# Side-chain swaps in a minibinder against a NUDIX hydrolase

The starting design was a 66-residue minibinder that laid a strand alongside the N-terminal strand of its target, a NUDIX hydrolase from Pseudonocardiaceae. Structures and binding outcomes alike were computed, not measured.

Target sequence: MARLEHYQNPAAPKADSIVVEVAAFVLDADGRLLMVRRSVNDHLYALPGGVQEVGETVSVAAVRRTAAETGVDIAVSGLIGVYSDPEHVVEFSGGAVRQEFSVCFRGRPIGGELRTSADGNVEVLWVDRSLLPELTIHPSVRLRIQHGFDERAGSYFA

Starting design: MSLPERVRALLAAGEPREAFRAFLDYVEDGGDVADAREAKAILDRFAEEMKAKGYNMILTWNPNDN

In silico complex, binder last:
């Protein structure tokens, strides 16, 4: 689903509803982070995730979306945080404008194989932590990644 | 008129919100992927220019993930 994200953008249109999204923070045995690059002509990297659908819990959505985007099966092992920034506004087709509410889970890989892209337009990879500063990552995703690597006991909420 | 031509025309007319909406609607309606890719490149360049002016906006589209 294509979307136009506004983050702390005073010119953003006003949201009239909320969209629930999920993301998964998943490390392999070497501490590399599971990421996706979803766009053909940019270098924008993100955590696997997507919109929660009717009929599932947020944790089930995180497992479903991680498998669908990356081919990796995960077990949810914790909550990284919930994110409800009113300045994170997303436009969809049909003129829909929604405020993002996001739930980020910690996931442990339990199976599957990384998806490959035949045309090279979408990339799925395990990213070495030391390379993260060099990637283009949306500020909201960087915040989730920071919290995922945080060794503190609690989950983030706002 | 192709989607890239529509997007260029709308941006030149000072109607960027309509340009982004045209893209979002086009891809949701199952429009041509090559045209959508070209239009996205135009819109991404506009978004980068707007970021320099303090308007943080990012257009995301994965043609392989409906």
């Amino acid at each position: 689903m294509a979307r136009l994200e506004h983050y702390q953008n005073p010119a953003a249109p006003k949201a009239d509803s909320i969209v629930v999204e999920v993301a998964a923070f998943v490390l392999d045995a070497d501490g590399r982070l599971l990421m996706v690059r979803r766009s053909v002509n940019d270098h924008l990297y993100a955590l696997p995730g997507g919109v929660q659908e009717v009929g599932e819990t947020v944790s089930v959505a995180a497992v479903r979306r991680t498998a669908a985007e990356t081919g990796v099966d995960i077990a949810v092992s914790g909550l990284i945080g919930v994110y409800s920034d009113p300045e994170h506004v997303v436009e969809f087709s049909g003129g829909a404008v929604r405020q993002e509410f996001s739930v980020c889970f910690r996931g442990r890989p339990i199976g599957g194989e990384l998806r490959t892209s035949a045309d090279g337009n979408v990339e799925v990879l395990w990213v070495d932590r030391s390379l993260l500063p060099e990637l283009t990552i949306h500020p909201s995703v960087r915040l989730r990644i920071q919290h995922g690597f945080d060794e503190r006991a609690g989950s983030y909420f706002a | 008129m192709s989607l890239p031509e529509r997007v260029r025309a709308l941006l030149a007319a000072g109607e960027p919100r309509e340009a982004f909406r045209a893209f979002l609607d086009y891809v949701e309606d199952g429009g041509d992927v090559a045209d959508a890719r070209e239009a996205k490149a135009i819109l991404d360049r506009f978004a980068e220019e707007m970021k320099a002016k303090g308007y943080n906006m990012i257009l995301t589209w994965n043609p392989n993930d409906n």

Binder N56, I58 and T60 formed backbone hydrogen bonds with target Y7, E5 and R3, respectively. On the binder's second helix, F20 rested against target L4, while L24 lay among target A2, R3 and E91 to S93. The third helix contributed salt bridges, from R37 to target D119 and from K40 to target D42. Each candidate was built on, and compared with, the best design so far, called the baseline.

## T60D and W61Y

This variant was predicted to bind about as well as the baseline. On the binder strand, D60 kept its backbone pairing and added salt bridges to target R3 and R38, but approached the like-charged target E5, which may have offset them. Y61 preserved the tryptophan's contact with target A2 and reached target V40 and N41. Neither swap was kept.

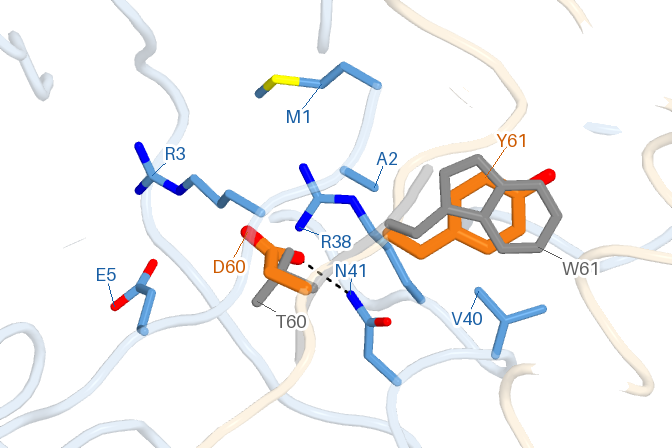
T60D and W61Y near target A2, R3, E5 and R38, with old side chains gray, new ones orange and target residues blue. Only one of the repeated predictions is pictured each time, with dashes for its possible hydrogen bonds; the text goes by what most predictions agree on, which may be fewer bonds.

## E28R

For predicted binding, E28R was neutral. Glutamate and arginine both leaned on target S93 from the second helix, suggesting that this contact depended little on charge. The baseline stood.

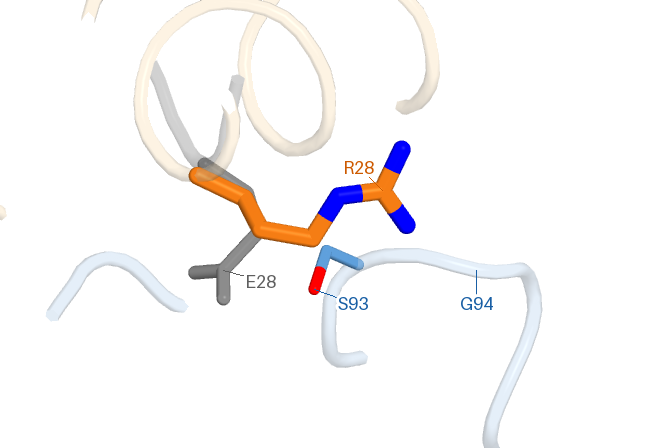
E28R beside target S93 and G94.

## L24F and D25N

With these two swaps in the second helix, the binder kept its predicted affinity. The pose shifted, and F24 added target L4 to the leucine's contacts, whereas N25 lost the aspartate's hydrogen bond to the backbone of target G94. Gain and loss may have cancelled, and the pair was not retained.

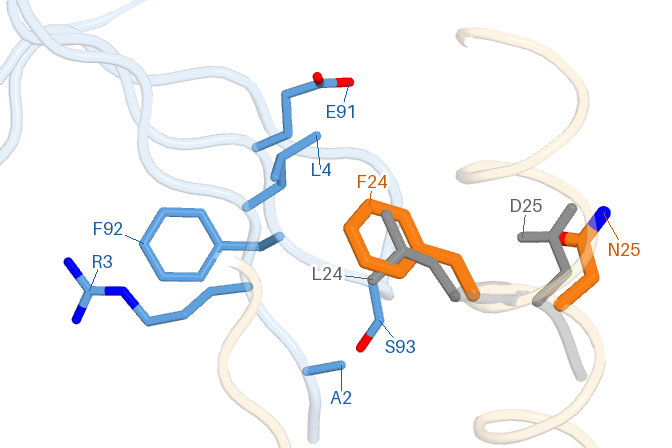
L24F and D25N near target A2 to L4 and E91 to S93, with the old binder laid onto the new pose.

## N66S

The modeled complex suggested that N66S did not change binding. The binder's terminal asparagine had only grazed target M1, and serine found no stable partner, so little was apparently at stake. N66 remained.

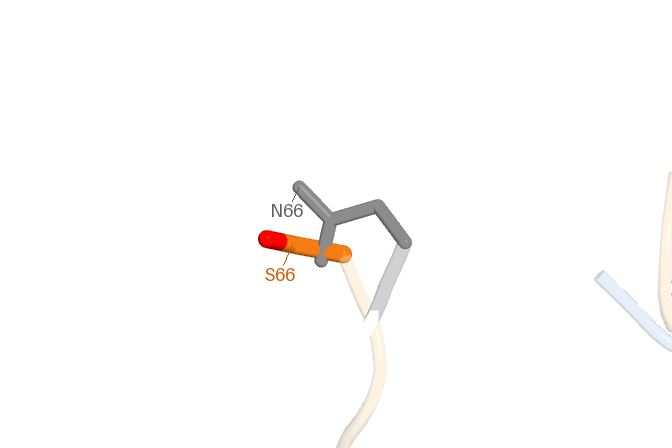
N66S, with no target residue close enough to be drawn.

## Y55L

The Y55L variant was expected to bind much as the baseline did. From the loop preceding the binder strand, tyrosine had covered target N9, P10 and A11, while leucine reached only N9. The ring's broader coverage thus seemed dispensable, but the swap was not adopted.

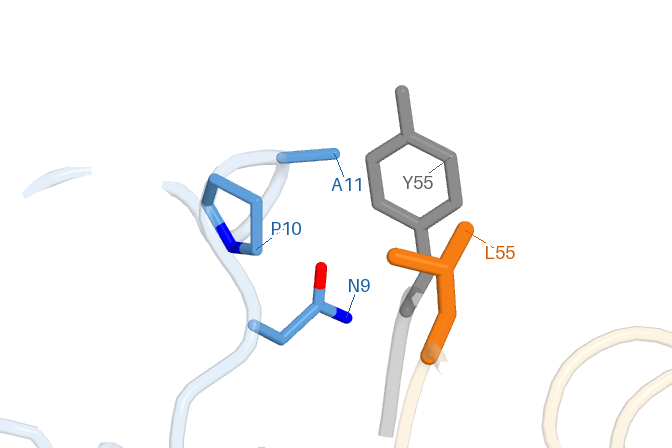
Y55L beside target N9, P10 and A11.

## Y55Q and T60L

Together, these swaps were computed to be beneficial for binding. Q55 touched target N9 and A11 but not P10. L60 maintained the backbone pairing and also settled against target R3 and E5, whose side chains offer methylene groups that a leucine can cover. That packing was a plausible source of the gain, although this candidate could not separate the two swaps. Both entered the baseline.

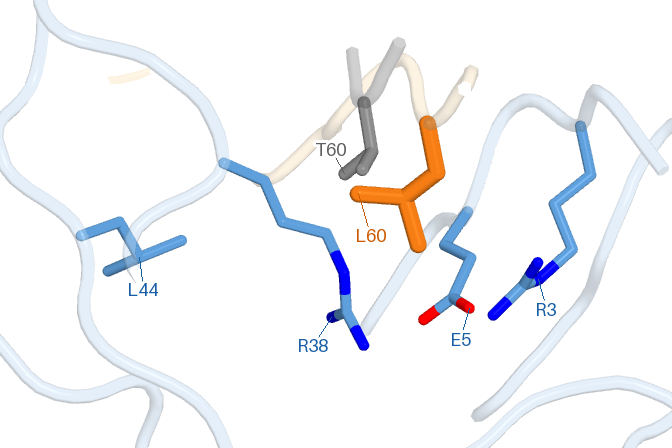
T60L among target R3, E5, R38 and L44.

## N62D

The N62D variant gained predicted affinity. In the baseline, this strand asparagine had merely brushed target E69. Aspartate hydrogen-bonded to target S39 and lay against S39 and V40, so it may have seated this end of the strand more firmly. D62 was carried forward.

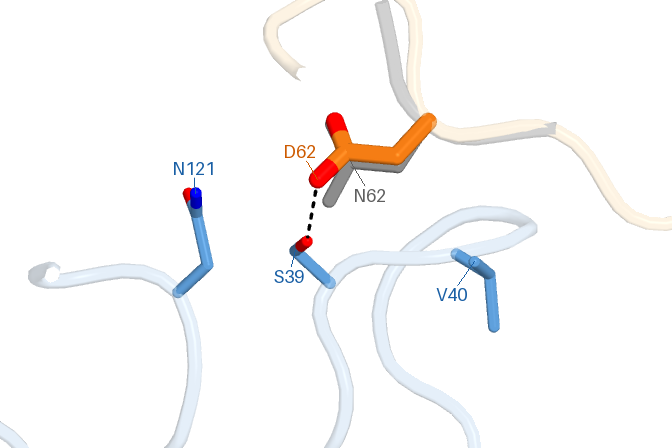
N62D near target S39, V40 and N121, with the old binder laid onto the new pose.

## L60T

Modeling suggested that restoring threonine loosened binding. The backbone pairing survived, but side-chain packing on target R3 disappeared, as did the bond from binder D62 to target S39. This single reversion showed that leucine itself mattered in the models, probably by covering more of the neighboring strand. L60 stayed.

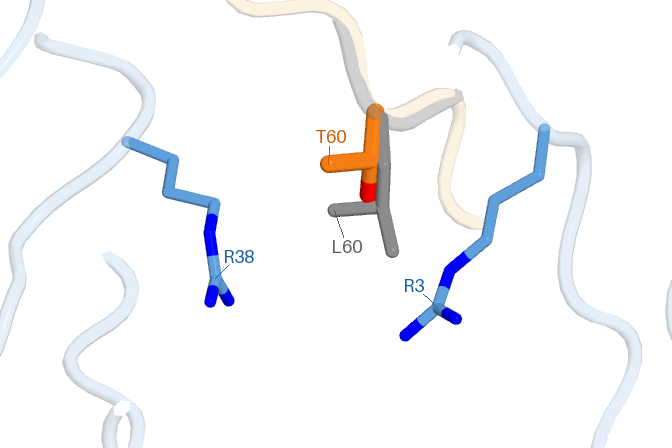
L60T near target R3 and R38, with the old binder laid onto the new pose.

## I42V

The I42V variant was expected to bind about as avidly as the baseline. Neither residue, in the binder's third helix, made lasting contact with the target, and removing one methylene group there was apparently tolerated. The baseline was unchanged.

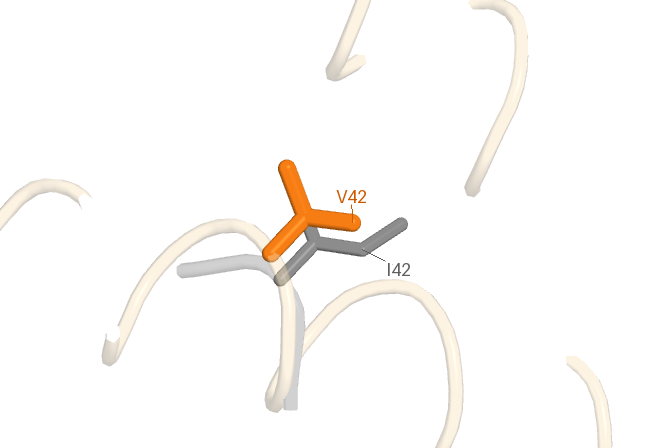
I42V, with no target residue near enough to be shown.

## K40I and M57A

This pair was detrimental to predicted binding. In the third helix, I40 traded the lysine's hydrogen bond to target N41 for nonpolar contact with target V40. On the strand, A57 still touched target H6, though with a far smaller side chain. Either the lost bond or the lost bulk could have been responsible, and both swaps were discarded.

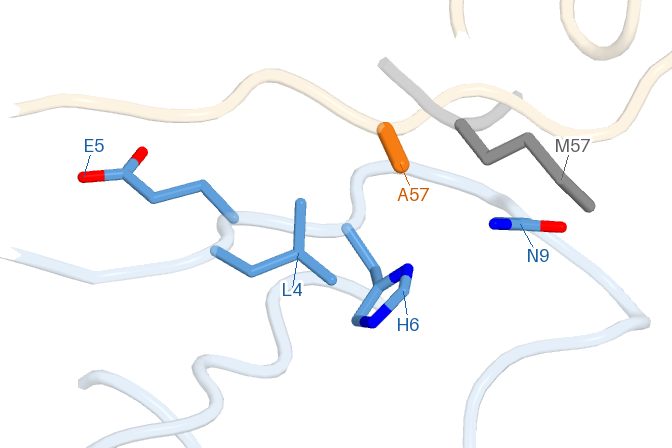
M57A near target L4, E5, H6 and N9.

## K40Y

The K40Y variant held its computed affinity. Like lysine, tyrosine hydrogen-bonded to target N41, and it also rested on target V40 and N41. Position 40 therefore appeared to need no positive charge, perhaps provided that a polar group still reached N41. Binder D62 lost its bond to target S39 without a net penalty. K40 was retained.

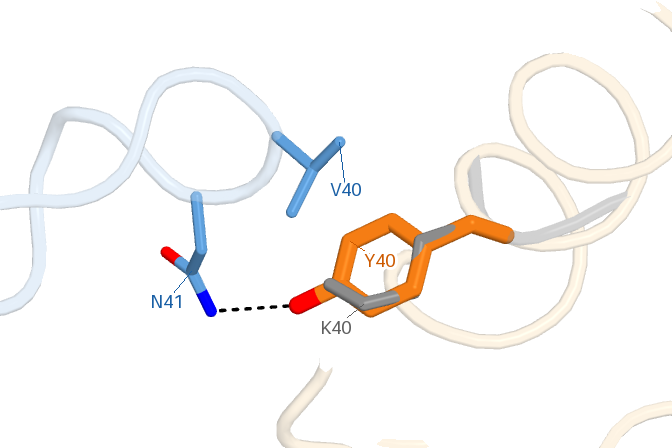
K40Y beside target V40 and N41, with the old binder laid onto the new pose.

## R37Y

The modeled complex indicated that R37Y tightened binding. By this baseline, the third-helix arginine had no persistent target partner, whereas tyrosine lay against target V40, a nonpolar side chain well suited to an aromatic ring. Binder W61 also closed on that valine, binder K40 bonded to its backbone, and binder D62 paired with the backbone of target M1 while releasing S39. Fuller enclosure of the valine was a likely reason for the gain. Y37 joined the baseline.

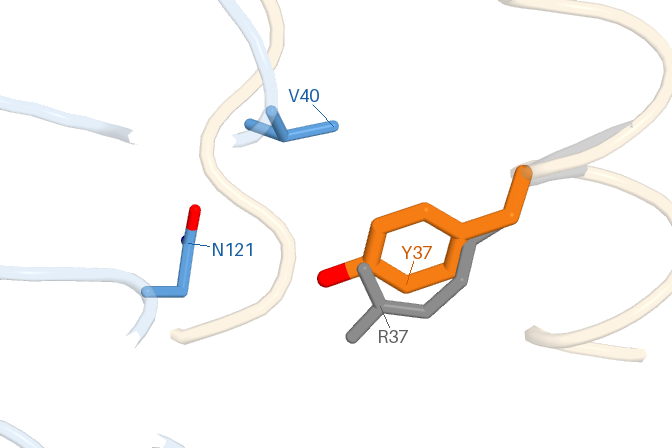
R37Y near target V40 and N121, with the old binder laid onto the new pose.

## D62M and D65Y

This variant was predicted to bind about as tightly as the baseline. The two aspartates, on the strand and the following loop, had formed salt bridges with target R38 and R65, respectively. M62 instead lay against target M1, R3 and R38, while Y65 covered target M1 and R65 and bonded to the backbone of target V51. Binder N64 lost its bonds to target D119 and N121. New packing may have balanced the lost polar contacts, and neither swap was taken up.

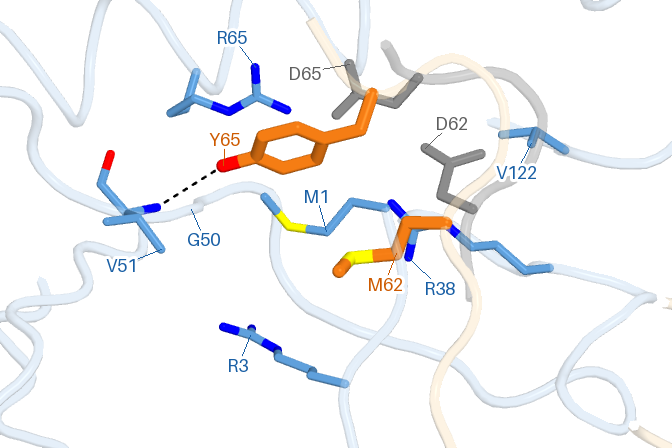
D62M and D65Y near target M1, R3, R38, V51 and R65.

## E28R and L60F

For computed binding, this combination was detrimental. R28 again touched target S93. F60 kept the contacts with target R3 and E5 but met R38 in place of N41, and binder D62 lost its backbone pairing with target M1. Because E28R had been neutral on an earlier baseline, the rigid ring was the likelier cause, although it was not tested alone. The pair was dropped.

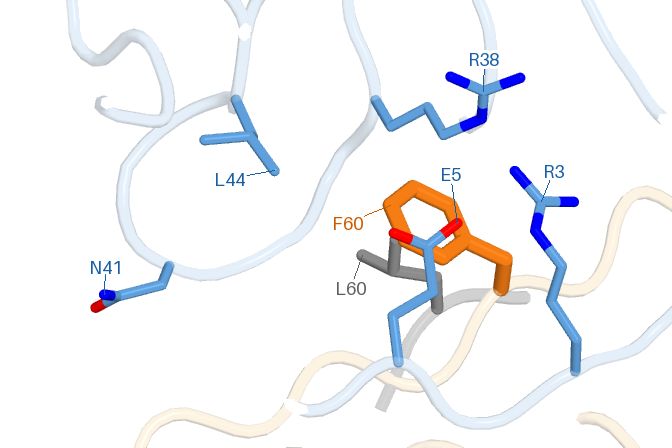
L60F among target R3, E5, R38, N41 and L44.

## G54Y

The G54Y variant suffered a large loss of predicted affinity. In the loop before the binder strand, glycine had only skimmed target Q8 to P10, and tyrosine scarcely reached N9. Binder Q55, L60 and W61 lost contact with target A11, N41 and V40, respectively. The contacts at position 54 did not explain so large an effect, but the loop may have needed a backbone conformation that glycine adopts more easily. G54 was kept.

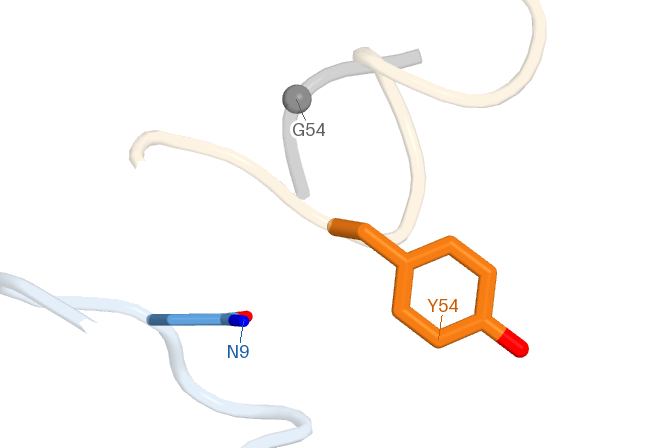
G54Y near target N9, with the old binder laid onto the new pose.

## K40P

The model suggested that K40P greatly loosened binding. Lysine had hydrogen-bonded to target N41 and the backbone of target V40, and proline held neither. Binder L24, L59 and L60 also lost contacts. Lacking an amide hydrogen, proline may have distorted the third helix besides removing those bonds. The swap was rejected.

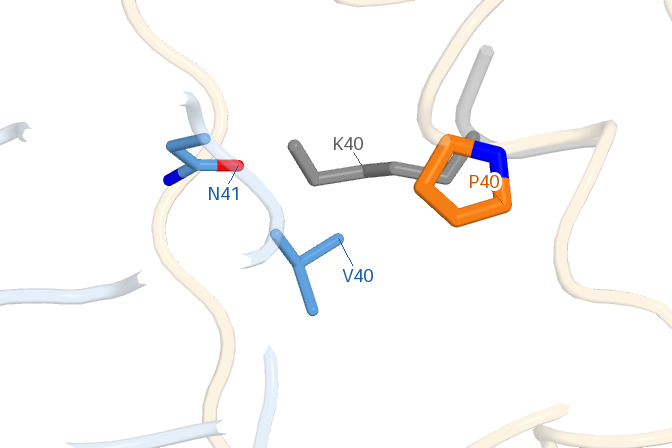
K40P beside target V40 and N41.

## L59I

The L59I variant was predicted to bind less avidly than the baseline. On the binder strand, isoleucine lost the leucine's packing against target L4. Its backbone bonded to target N41, but binder K40, L60 and W61 all lost their contacts with that residue. Branching closer to the backbone probably fitted this site less well, and L59 remained.

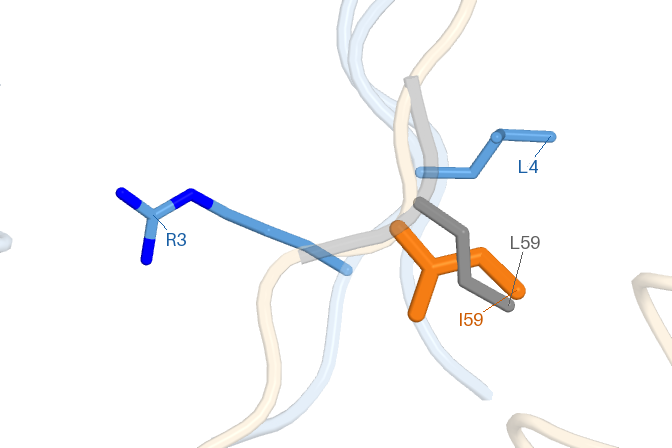
L59I near target R3 and L4.

## The final design

The best design overall was the R37Y candidate, which also carried Y55Q, T60L and N62D. It was predicted to bind far better than the starting design, and its interface was modeled with confidence.

Final design: MSLPERVRALLAAGEPREAFRAFLDYVEDGGDVADAYEAKAILDRFAEEMKAKGQNMILLWDPNDN

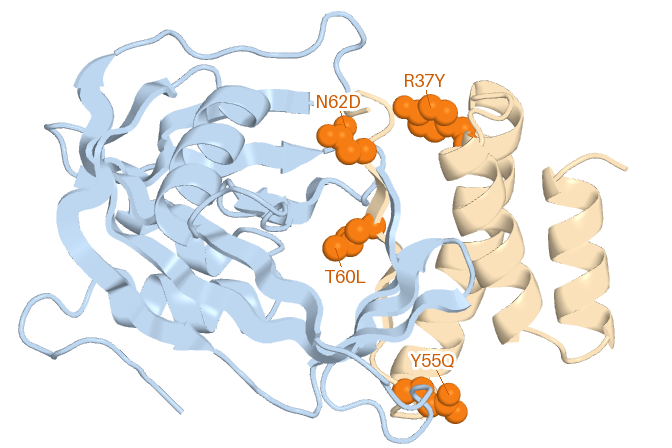
The whole final complex, with the target pale blue, the binder pale orange and side chains that differ from the start as orange spheres.

## What the predictions favored

The predictions favored a binder strand paired with the target's N-terminal strand, through backbone bonds from N56, I58, L60 and D62 to target Y7, E5, R3 and M1. Leucine was preferred at binder position 59, against target L4, and at 60, across target R3 and E5. Nonpolar F20 and L24 flanked this pairing from the second helix.

Target V40 and N41 formed a second patch, best served by aromatic binder residues at 37 and 61 and a long hydrogen-bonding side chain at 40, where lysine and tyrosine fared alike. Aspartate outperformed asparagine at binder position 62, ending in a salt bridge with target R38, although packing could substitute when 62 and 65 changed together. Binder positions 28, 42, 55 and 66 tolerated the alternatives tried.

The models argued most strongly against proline at binder position 40 and tyrosine in place of G54. They also disfavored isoleucine at 59, threonine at 60, the K40I and M57A pair and, less certainly, phenylalanine at 60.